The target was adenylate kinase from Bacillaceae.

Target sequence: MFRKKESINSKRIHIIGSVASGKSTLARKLSDDMNIAYYELDNIMWERREKGDRRRSEEERTAILHSIVYQESWIVEGVHHQEWMRESLEQSDLIILLDTPKQKRTFRIIKRFIEEKAGIKKGNYKQTLRMLMKMFEWSRRFENEEKETILRLLKPYHSKVKIMKS

Starting minibinder: QSPAERRRRRRIRRVLARILEELLQMMRNARNRATFRQYRRIYAAFLKLLPRVDPGFARFYRRFRRQARRQQRYFQRRRRQ

Co-folded model of the target and the binder:
């Protein structure tokens, strides 16, 4: 029996979600299913370099984002809700807010950490208690501080916002 | 119930115990209240979700809850000195 799933026929999709919300997984799945390129906002925010990531200027970020969001199809995912990414919201056909419950996100963070430490899943060796602390704080900040701001920013786009609890 | 699943659960339990003990040590060695509270929150989150990860862990869970309270008292006593 196939589970009934909402049909996604949009071609320009912006996905917003916290750490451990499932936003990267959703972006990859949609990209594969629809044959549409996806872009991580973090890779626009930061230039990835071997000697250390460089934070791009607002002009650089805006130019890169502009080159993407005026294409016929694209998927963008991230936690960011700053001015430089507004054009992505405006040019999108669909905005997905992944409102995964805090408890579920917390469970995912903990489960992954345990499995990587136990050697059950392959991960990098930098799964430390310090990194775990950061992920917890990012999840808490999203839930307690950032989500309300994001919802306010999305009000003008209400007709194209879909809230999902992945 | 397979032998492989039982070995996997034992490995998870050992790792989990080590993580909890390490967190207790971090609370014990915390230099300020903010850092102590940070480790305590993570520790509490682990304890809260343990029944979902391993339902048979109830007795082990109670032991670690008691230890967290001991570290709280130790930190408060040390701070006052």
């Amino acid at each position: 029996m196939f589970r009934k799933k909402e049909s996604i026929n949009s071609k320009r999709i912006h996905i917003i979600g916290s750490v451990a919300s499932g936003k990267s997984t959703l972006a990859r799945k949609l990209s594969d299913d629809m044959n549409i390129a996806y872009y991580e906002l973090d890779n626009i925010m930061w230039e990835r370099r071997e000697k250390g990531d460089r934070r791009r200027s607002e002009e650089e970020r805006t130019a890169i984002l502009h080159s993407i969001v005026y294409q016929e199809s694209w998927i963008v995912e991230g936690v960011h809700h700053q001015e430089w990414m507004r054009e992505s919201l405006e040019q999108s056909d669909l905005i997905i807010l992944l409102d995964t419950p805090k408890q579920k996100r917390t469970f995912r963070i903990i489960k992954r950490f345990i499995e990587e430490k136990a050697g059950i899943k392959k991960g990098n060796y930098k799964q430390t208690l310090r990194m775990l602390m950061k992920m917890f704080e990012w999840s808490r900040r999203f839930e307690n501080e950032e989500k309300e701001t994001i919802l306010r920013l999305l009000k003008p786009y209400h007709s194209k916002v879909k809230i999902m609890k992945s | 119930q397979s032998p492989a699943e039982r070995r996997r659960r034992r490995r998870i339990r050992r790792v989990l115990a080590r993580i909890l003990e390490e967190l207790l040590q971090m609370m014990r060695n915390a230099r300020n209240r903010a850092t102590f509270r940070q480790y305590r929150r993570i520790y509490a989150a682990f304890l809260k979700l343990l029944p979902r990860v391993d339902p048979g862990f109830a007795r082990f869970y109670r032991r670690f809850r008691r230890q967290a309270r001991r570290q709280q008292r130790y930190f408060q006593r040390r701070r006052r000195q």

All structures and binding effects described here were predicted by computer rather than measured.

## Mutant 1: L23->F

L23, in the binder's first helix, rested against target L129. As a result of L23->F, much of the predicted affinity was lost, and the starting design was kept. The mutant could not be placed reliably on the target, so poor accommodation of the larger ring is only a guess.

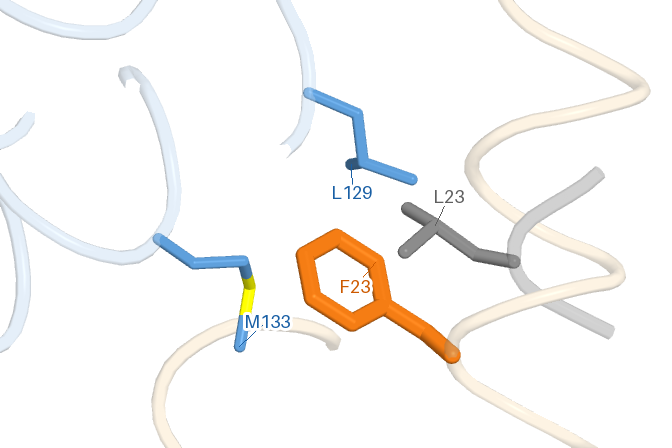
L23->F near target L129 and M133, with the old side chain in gray, the new one in orange and target residues in blue. These views use one predicted model apiece and draw its polar contacts as dashes; the discussion ignores those that don't recur across predictions.

## Mutant 2: F46->L

In the binder's second helix, F46 touched a hydrophobic cluster formed by target I110, I114 and L132. Introduced into the binder, F46->L severely compromised the predicted affinity and was dropped. No dependable pose emerged. Leucine is also hydrophobic, so greasiness alone was apparently not enough in this design.

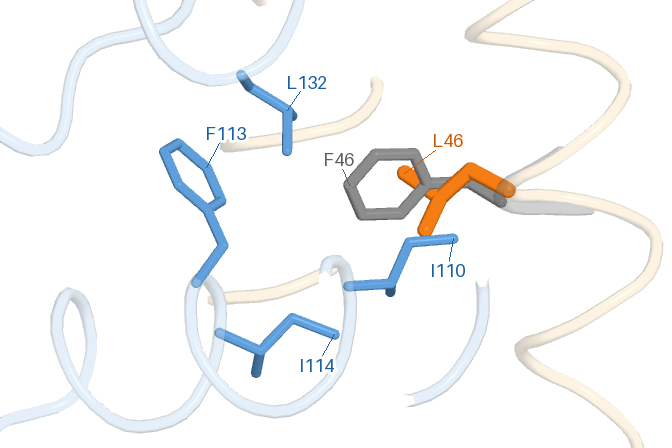
F46->L laid onto the earlier design's pose, with target I110, F113, I114 and L132.

## Mutant 3: E22->W

Binder E22, in the first helix, lay against target L129. For E22->W, predicted binding was lower, so the glutamate stayed. A large ring might seem a natural partner for leucine, but the modelled pose was too uncertain to explain the loss.

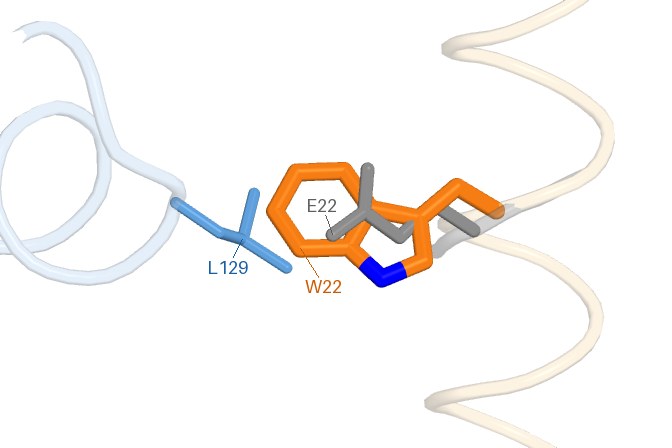
E22->W beside target L129.

## Mutant 4: V15->A

V15, earlier in the binder's first helix, touched target K117 and A118. As a result of V15->A, predicted affinity was gained, and this mutant became the best design so far.

Alanine kept both contacts. Binder I19 now also reached target K117, while binder R11 let go of target A118. The smaller side chain probably let the helix settle more snugly against the target.

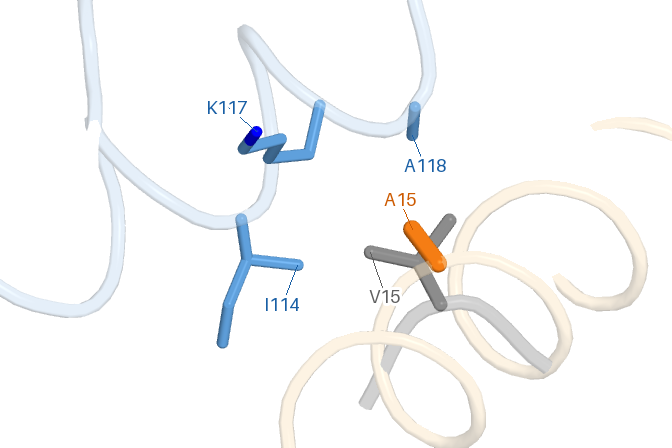
V15->A with target I114, K117 and A118.

## Mutant 5: L20->G

L20, in the binder's first helix, had no consistent contact with the target. Introduced into the best design so far, L20->G weakened the predicted affinity and was set aside.

Glycine made no steady contact either, and binder V53 lost touch with target I114. Glycine favors helices poorly and has no side chain to pack, so the edit may have loosened the binder's own structure.

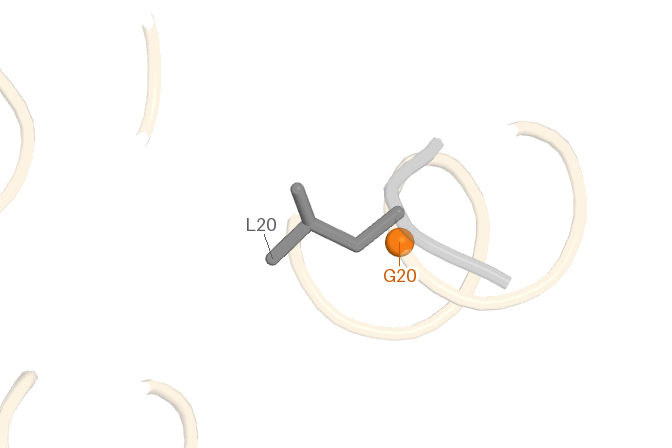
L20->G, with no target residue close enough to be drawn.

## Mutant 6: F46->M

This edit again replaced the second-helix ring that met target I110, I114 and L132. For F46->M, predicted binding was essentially steady, and the best design so far kept F46.

Methionine held on to target I110 and I114, while binder I42 took over the contact with target L132. A flexible hydrophobic chain, helped by a neighbor, could apparently stand in for the ring.

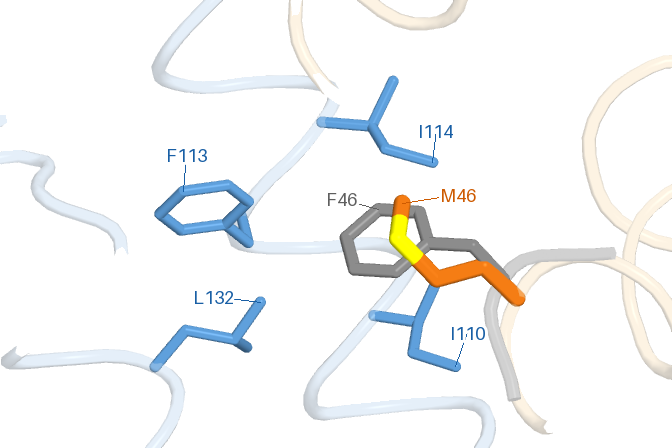
F46->M among target I110, F113, I114 and L132.

## Mutant 7: Q38->F

Q38, in the binder's second helix, leaned on target M133. As a result of Q38->F, predicted affinity fell sharply, and the edit was discarded.

Phenylalanine still touched target M133, but binder I42 no longer did. Aromatic rings often pair well with methionine, yet this one may have come at the expense of existing packing.

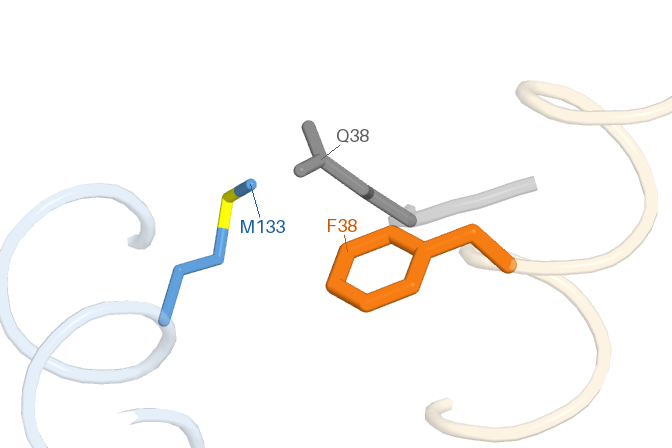
Q38->F next to target M133.

## Mutant 8: A15->R

The alanine now at binder position 15 sat against target K117 and A118. Introduced into the binder, A15->R compromised the predicted affinity, so alanine remained.

Arginine only grazed target K117, and the pose moved. Binder R8 and I12 left target I120, and binder I19 left target I114. New contacts from binder I12, M26 and L50, to target A118, L129 and I114 respectively, did not compensate. A long, positive side chain probably suited this close approach to a lysine poorly.

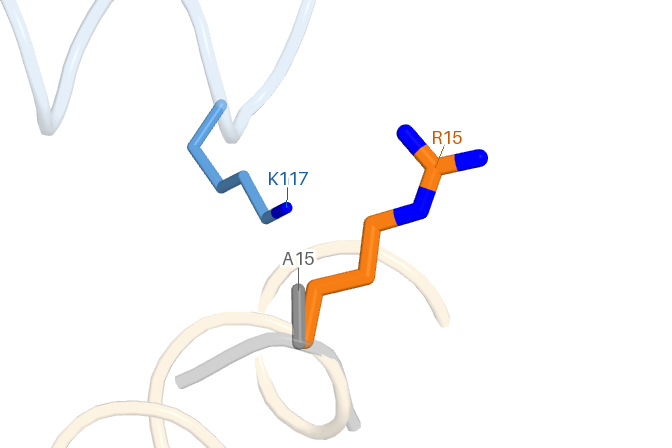
A15->R near target K117, with the old binder laid onto the new pose.

## Mutant 9: A45->R

A45, in the binder's second helix, touched target F136. For A45->R, predicted binding was about level with the best design so far, and the edit was not carried forward.

Arginine packed against target T106 and I110 instead. Its chain has a hydrocarbon stretch that can lie along such residues, and the exchange seems to have been roughly even.

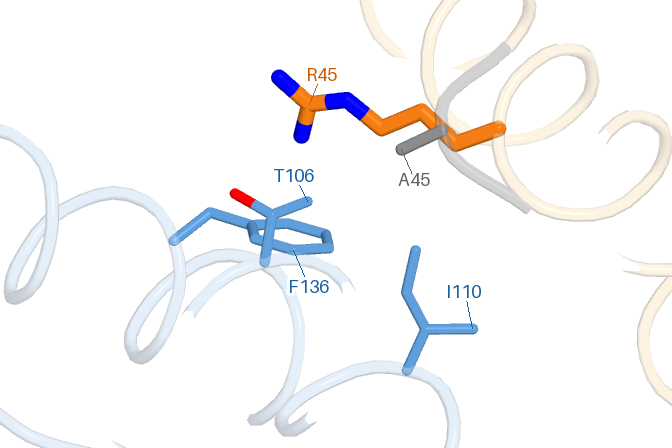
A45->R with target T106, I110 and F136.

## Mutant 10: Y39->F

Binder Y39, in the second helix, rested on target M133. As a result of Y39->F, predicted affinity was neither appreciably gained nor lost, and tyrosine stayed for now. Phenylalanine made the same contact, suggesting that the ring did the work and the hydroxyl added little.

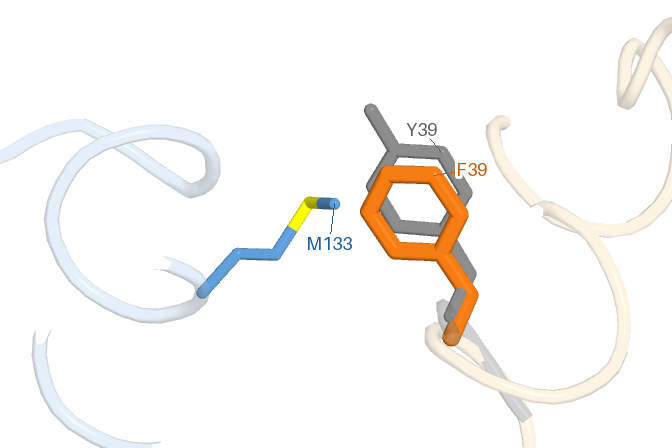
Y39->F against target M133.

## Mutant 11: F46->H

Binder F46 was still in place against target I110, I114 and L132. Introduced into the binder, F46->H gave a far poorer predicted affinity and was rejected.

There was no trustworthy pose to inspect. Histidine keeps a ring, but its polar nitrogens would probably find few hydrogen-bond partners among these hydrocarbon side chains.

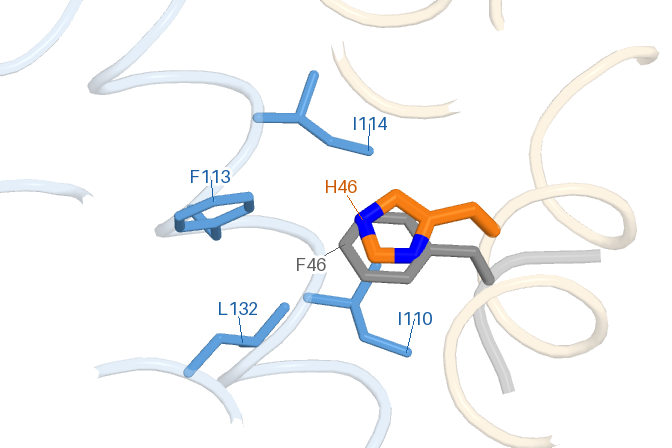
F46->H with target I110, F113, I114 and L132.

## Mutant 12: R52->E

R52, further along the binder's second helix, lay against target F107. For R52->E, predicted binding held roughly steady, and arginine was retained. Glutamate touched the same ring despite its opposite charge, so this contact probably relied more on the side chain's carbon stem than on its tip.

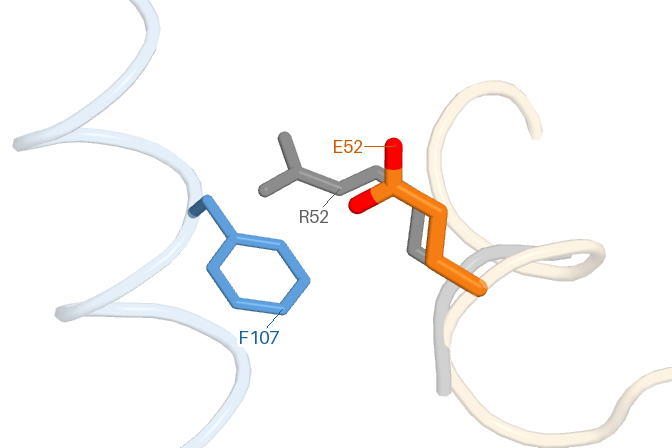
R52->E beside target F107.

## Mutant 13: Y39->W

The tyrosine at binder position 39 had target M133 as its only partner. As a result of Y39->W, predicted affinity rose, and the mutant, which also carried V15->A, became the best design so far.

Tryptophan spanned both target L129 and M133. Binder M26 gained a contact with target L129 as binder E22 lost one, and binder I42 reached target L132. The broader ring probably covered this hydrophobic patch more fully than tyrosine or phenylalanine could.

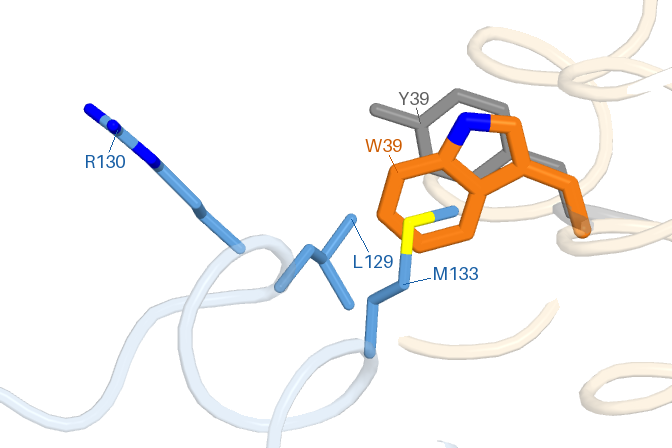
Y39->W with target L129, R130 and M133.

## Mutant 14: L23->F

Binder L23 still touched target L129, now in a design carrying A15 and W39. Introduced into this binder, L23->F lowered the predicted affinity and was not kept.

Phenylalanine maintained the contact, and binder E22 gained a salt bridge to target K117 and a contact with target L129. However, binder M26, I42 and A45 parted from target L129, L132 and F136 respectively. The extra bulk seems to have disturbed packing on both helices, which could also account for this edit's earlier result.

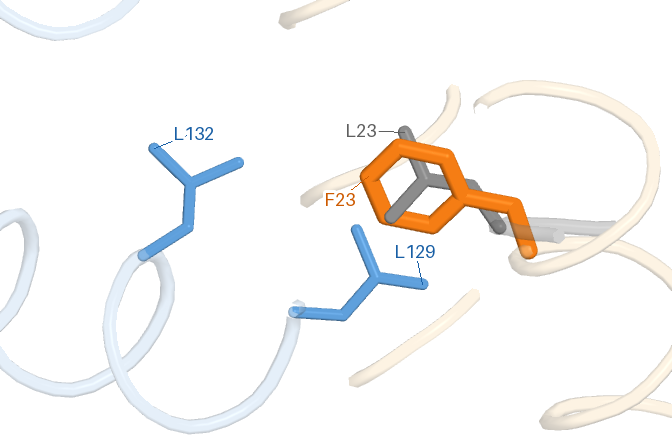
L23->F with target L129 and L132.

## Mutant 15: I12->M

I12, in the binder's first helix, touched I120 in a target loop. For I12->M, predicted binding was little changed, and isoleucine stayed. Methionine kept that contact and stretched to target I114 and E115 too. The wider reach brought no clear benefit, perhaps because holding a flexible chain still has its own cost.

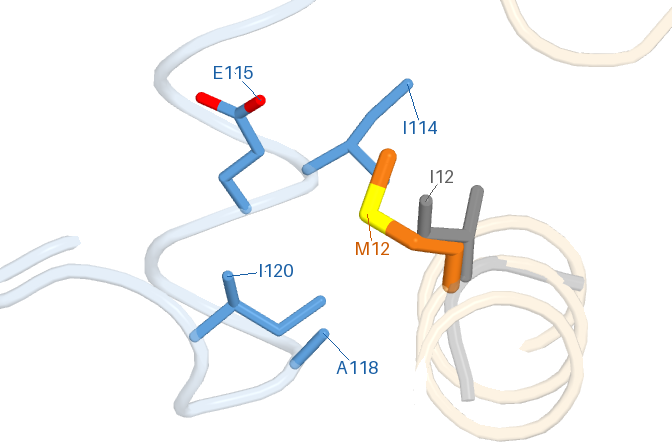
I12->M with target I114, E115, A118 and I120.

## Mutant 16: F46->I

In the design with W39, binder F46 continued to meet target I110, I114 and L132. As a result of F46->I, predicted affinity was largely unchanged, and F46 remained.

Isoleucine touched only target I110, and binder R41 came close to the like-charged target R140. The contacts do not explain why this was tolerated when leucine was not. Leucine was tried only in the starting design, so the later edits may have made the position more forgiving.

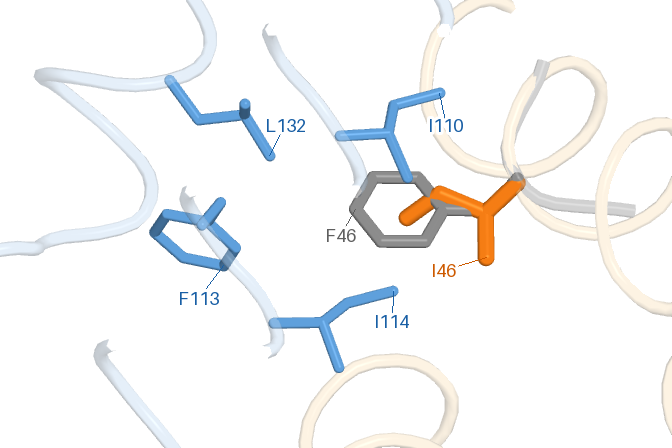
F46->I among target I110, F113, I114 and L132.

## Mutant 17: T35->F

T35, in the binder's second helix, made no lasting contact with the target. Introduced into the binder, T35->F badly compromised the predicted affinity and was dropped.

The new ring reached target M133, but binder W39 lost both target L129 and M133, and binder F46 lost target L132. Binder E22 gained a salt bridge to target K117 and a contact with target L129, without rescuing the design. Phenylalanine probably displaced the tryptophan one helical turn away.

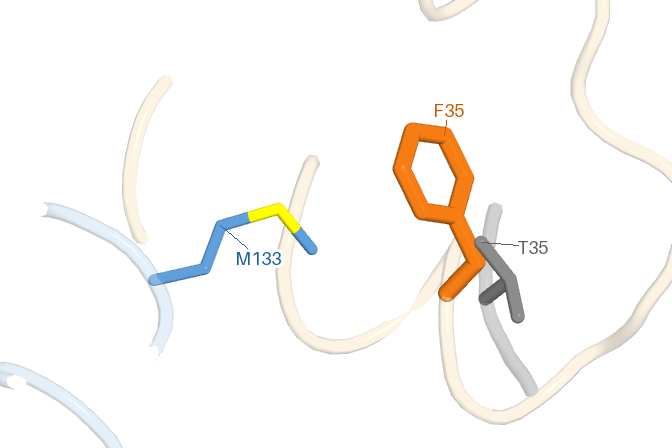
T35->F near target M133.

## Mutant 18: I19->F

I19, in the binder's first helix, nestled among target F113, I114 and K117. For I19->F, predicted binding was much lower, and the edit was left out.

The ring traded target F113 for L129 while keeping the other two contacts. Binder R18 lost its hydrogen bond to the backbone of target K117, and binder R8 and V53 lost target I120 and I114 respectively. The site was probably too tight for phenylalanine.

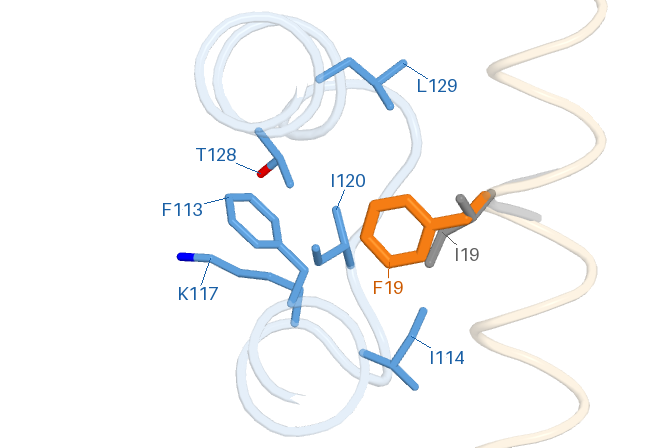
I19->F with target F113, I114, K117, I120, T128 and L129.

## What the target favors

The best design overall was mutant 13, combining V15->A and Y39->W. It was predicted to bind far better than the starting design, with a confidently modelled interface.

Final design: QSPAERRRRRRIRRALARILEELLQMMRNARNRATFRQWRRIYAAFLKLLPRVDPGFARFYRRFRRQARRQQRYFQRRRRQ

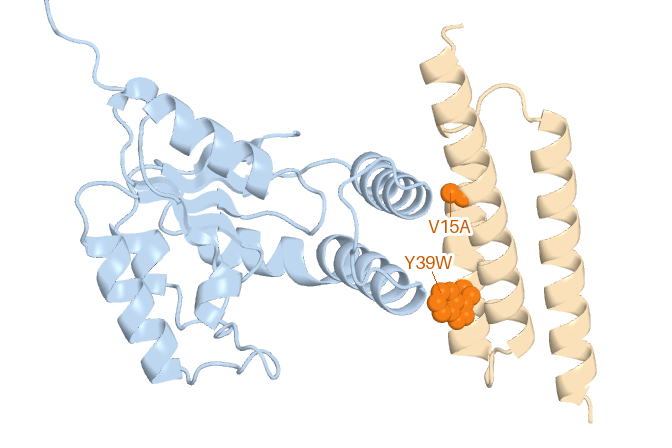
The whole final complex, with the target in pale blue, the binder in pale orange and the side chains that differ from the start as orange spheres.

The predictions favored two binder helices covering a mostly hydrophobic surface. On the first, they favored a small residue at 15 against target K117 and A118, and aliphatic side chains at 19 and 23, with I19 against target F113 and I114, and L23 against target L129. Isoleucine or methionine served at 12. Binder R8 added a salt bridge to target E115, and binder R18 a hydrogen bond to the backbone of target K117.

On the second helix, the predictions favored a broad aromatic at 39 across target L129 and M133, next to binder I42 on target L132, M133 and F136. Position 46 suited phenylalanine, with methionine and isoleucine comparable in the designs where they were tried. Positions 45 and 52 each tolerated a change in charge.

The predictions argued against arginine at 15, glycine at 20, histidine at 46 and, at least in the starting design, leucine at 46. They also disfavored the large rings tried at 19, 22, 23, 35 and 38. Added bulk helped where it extended the existing packing, and tended to hurt where neighbors lost their contacts.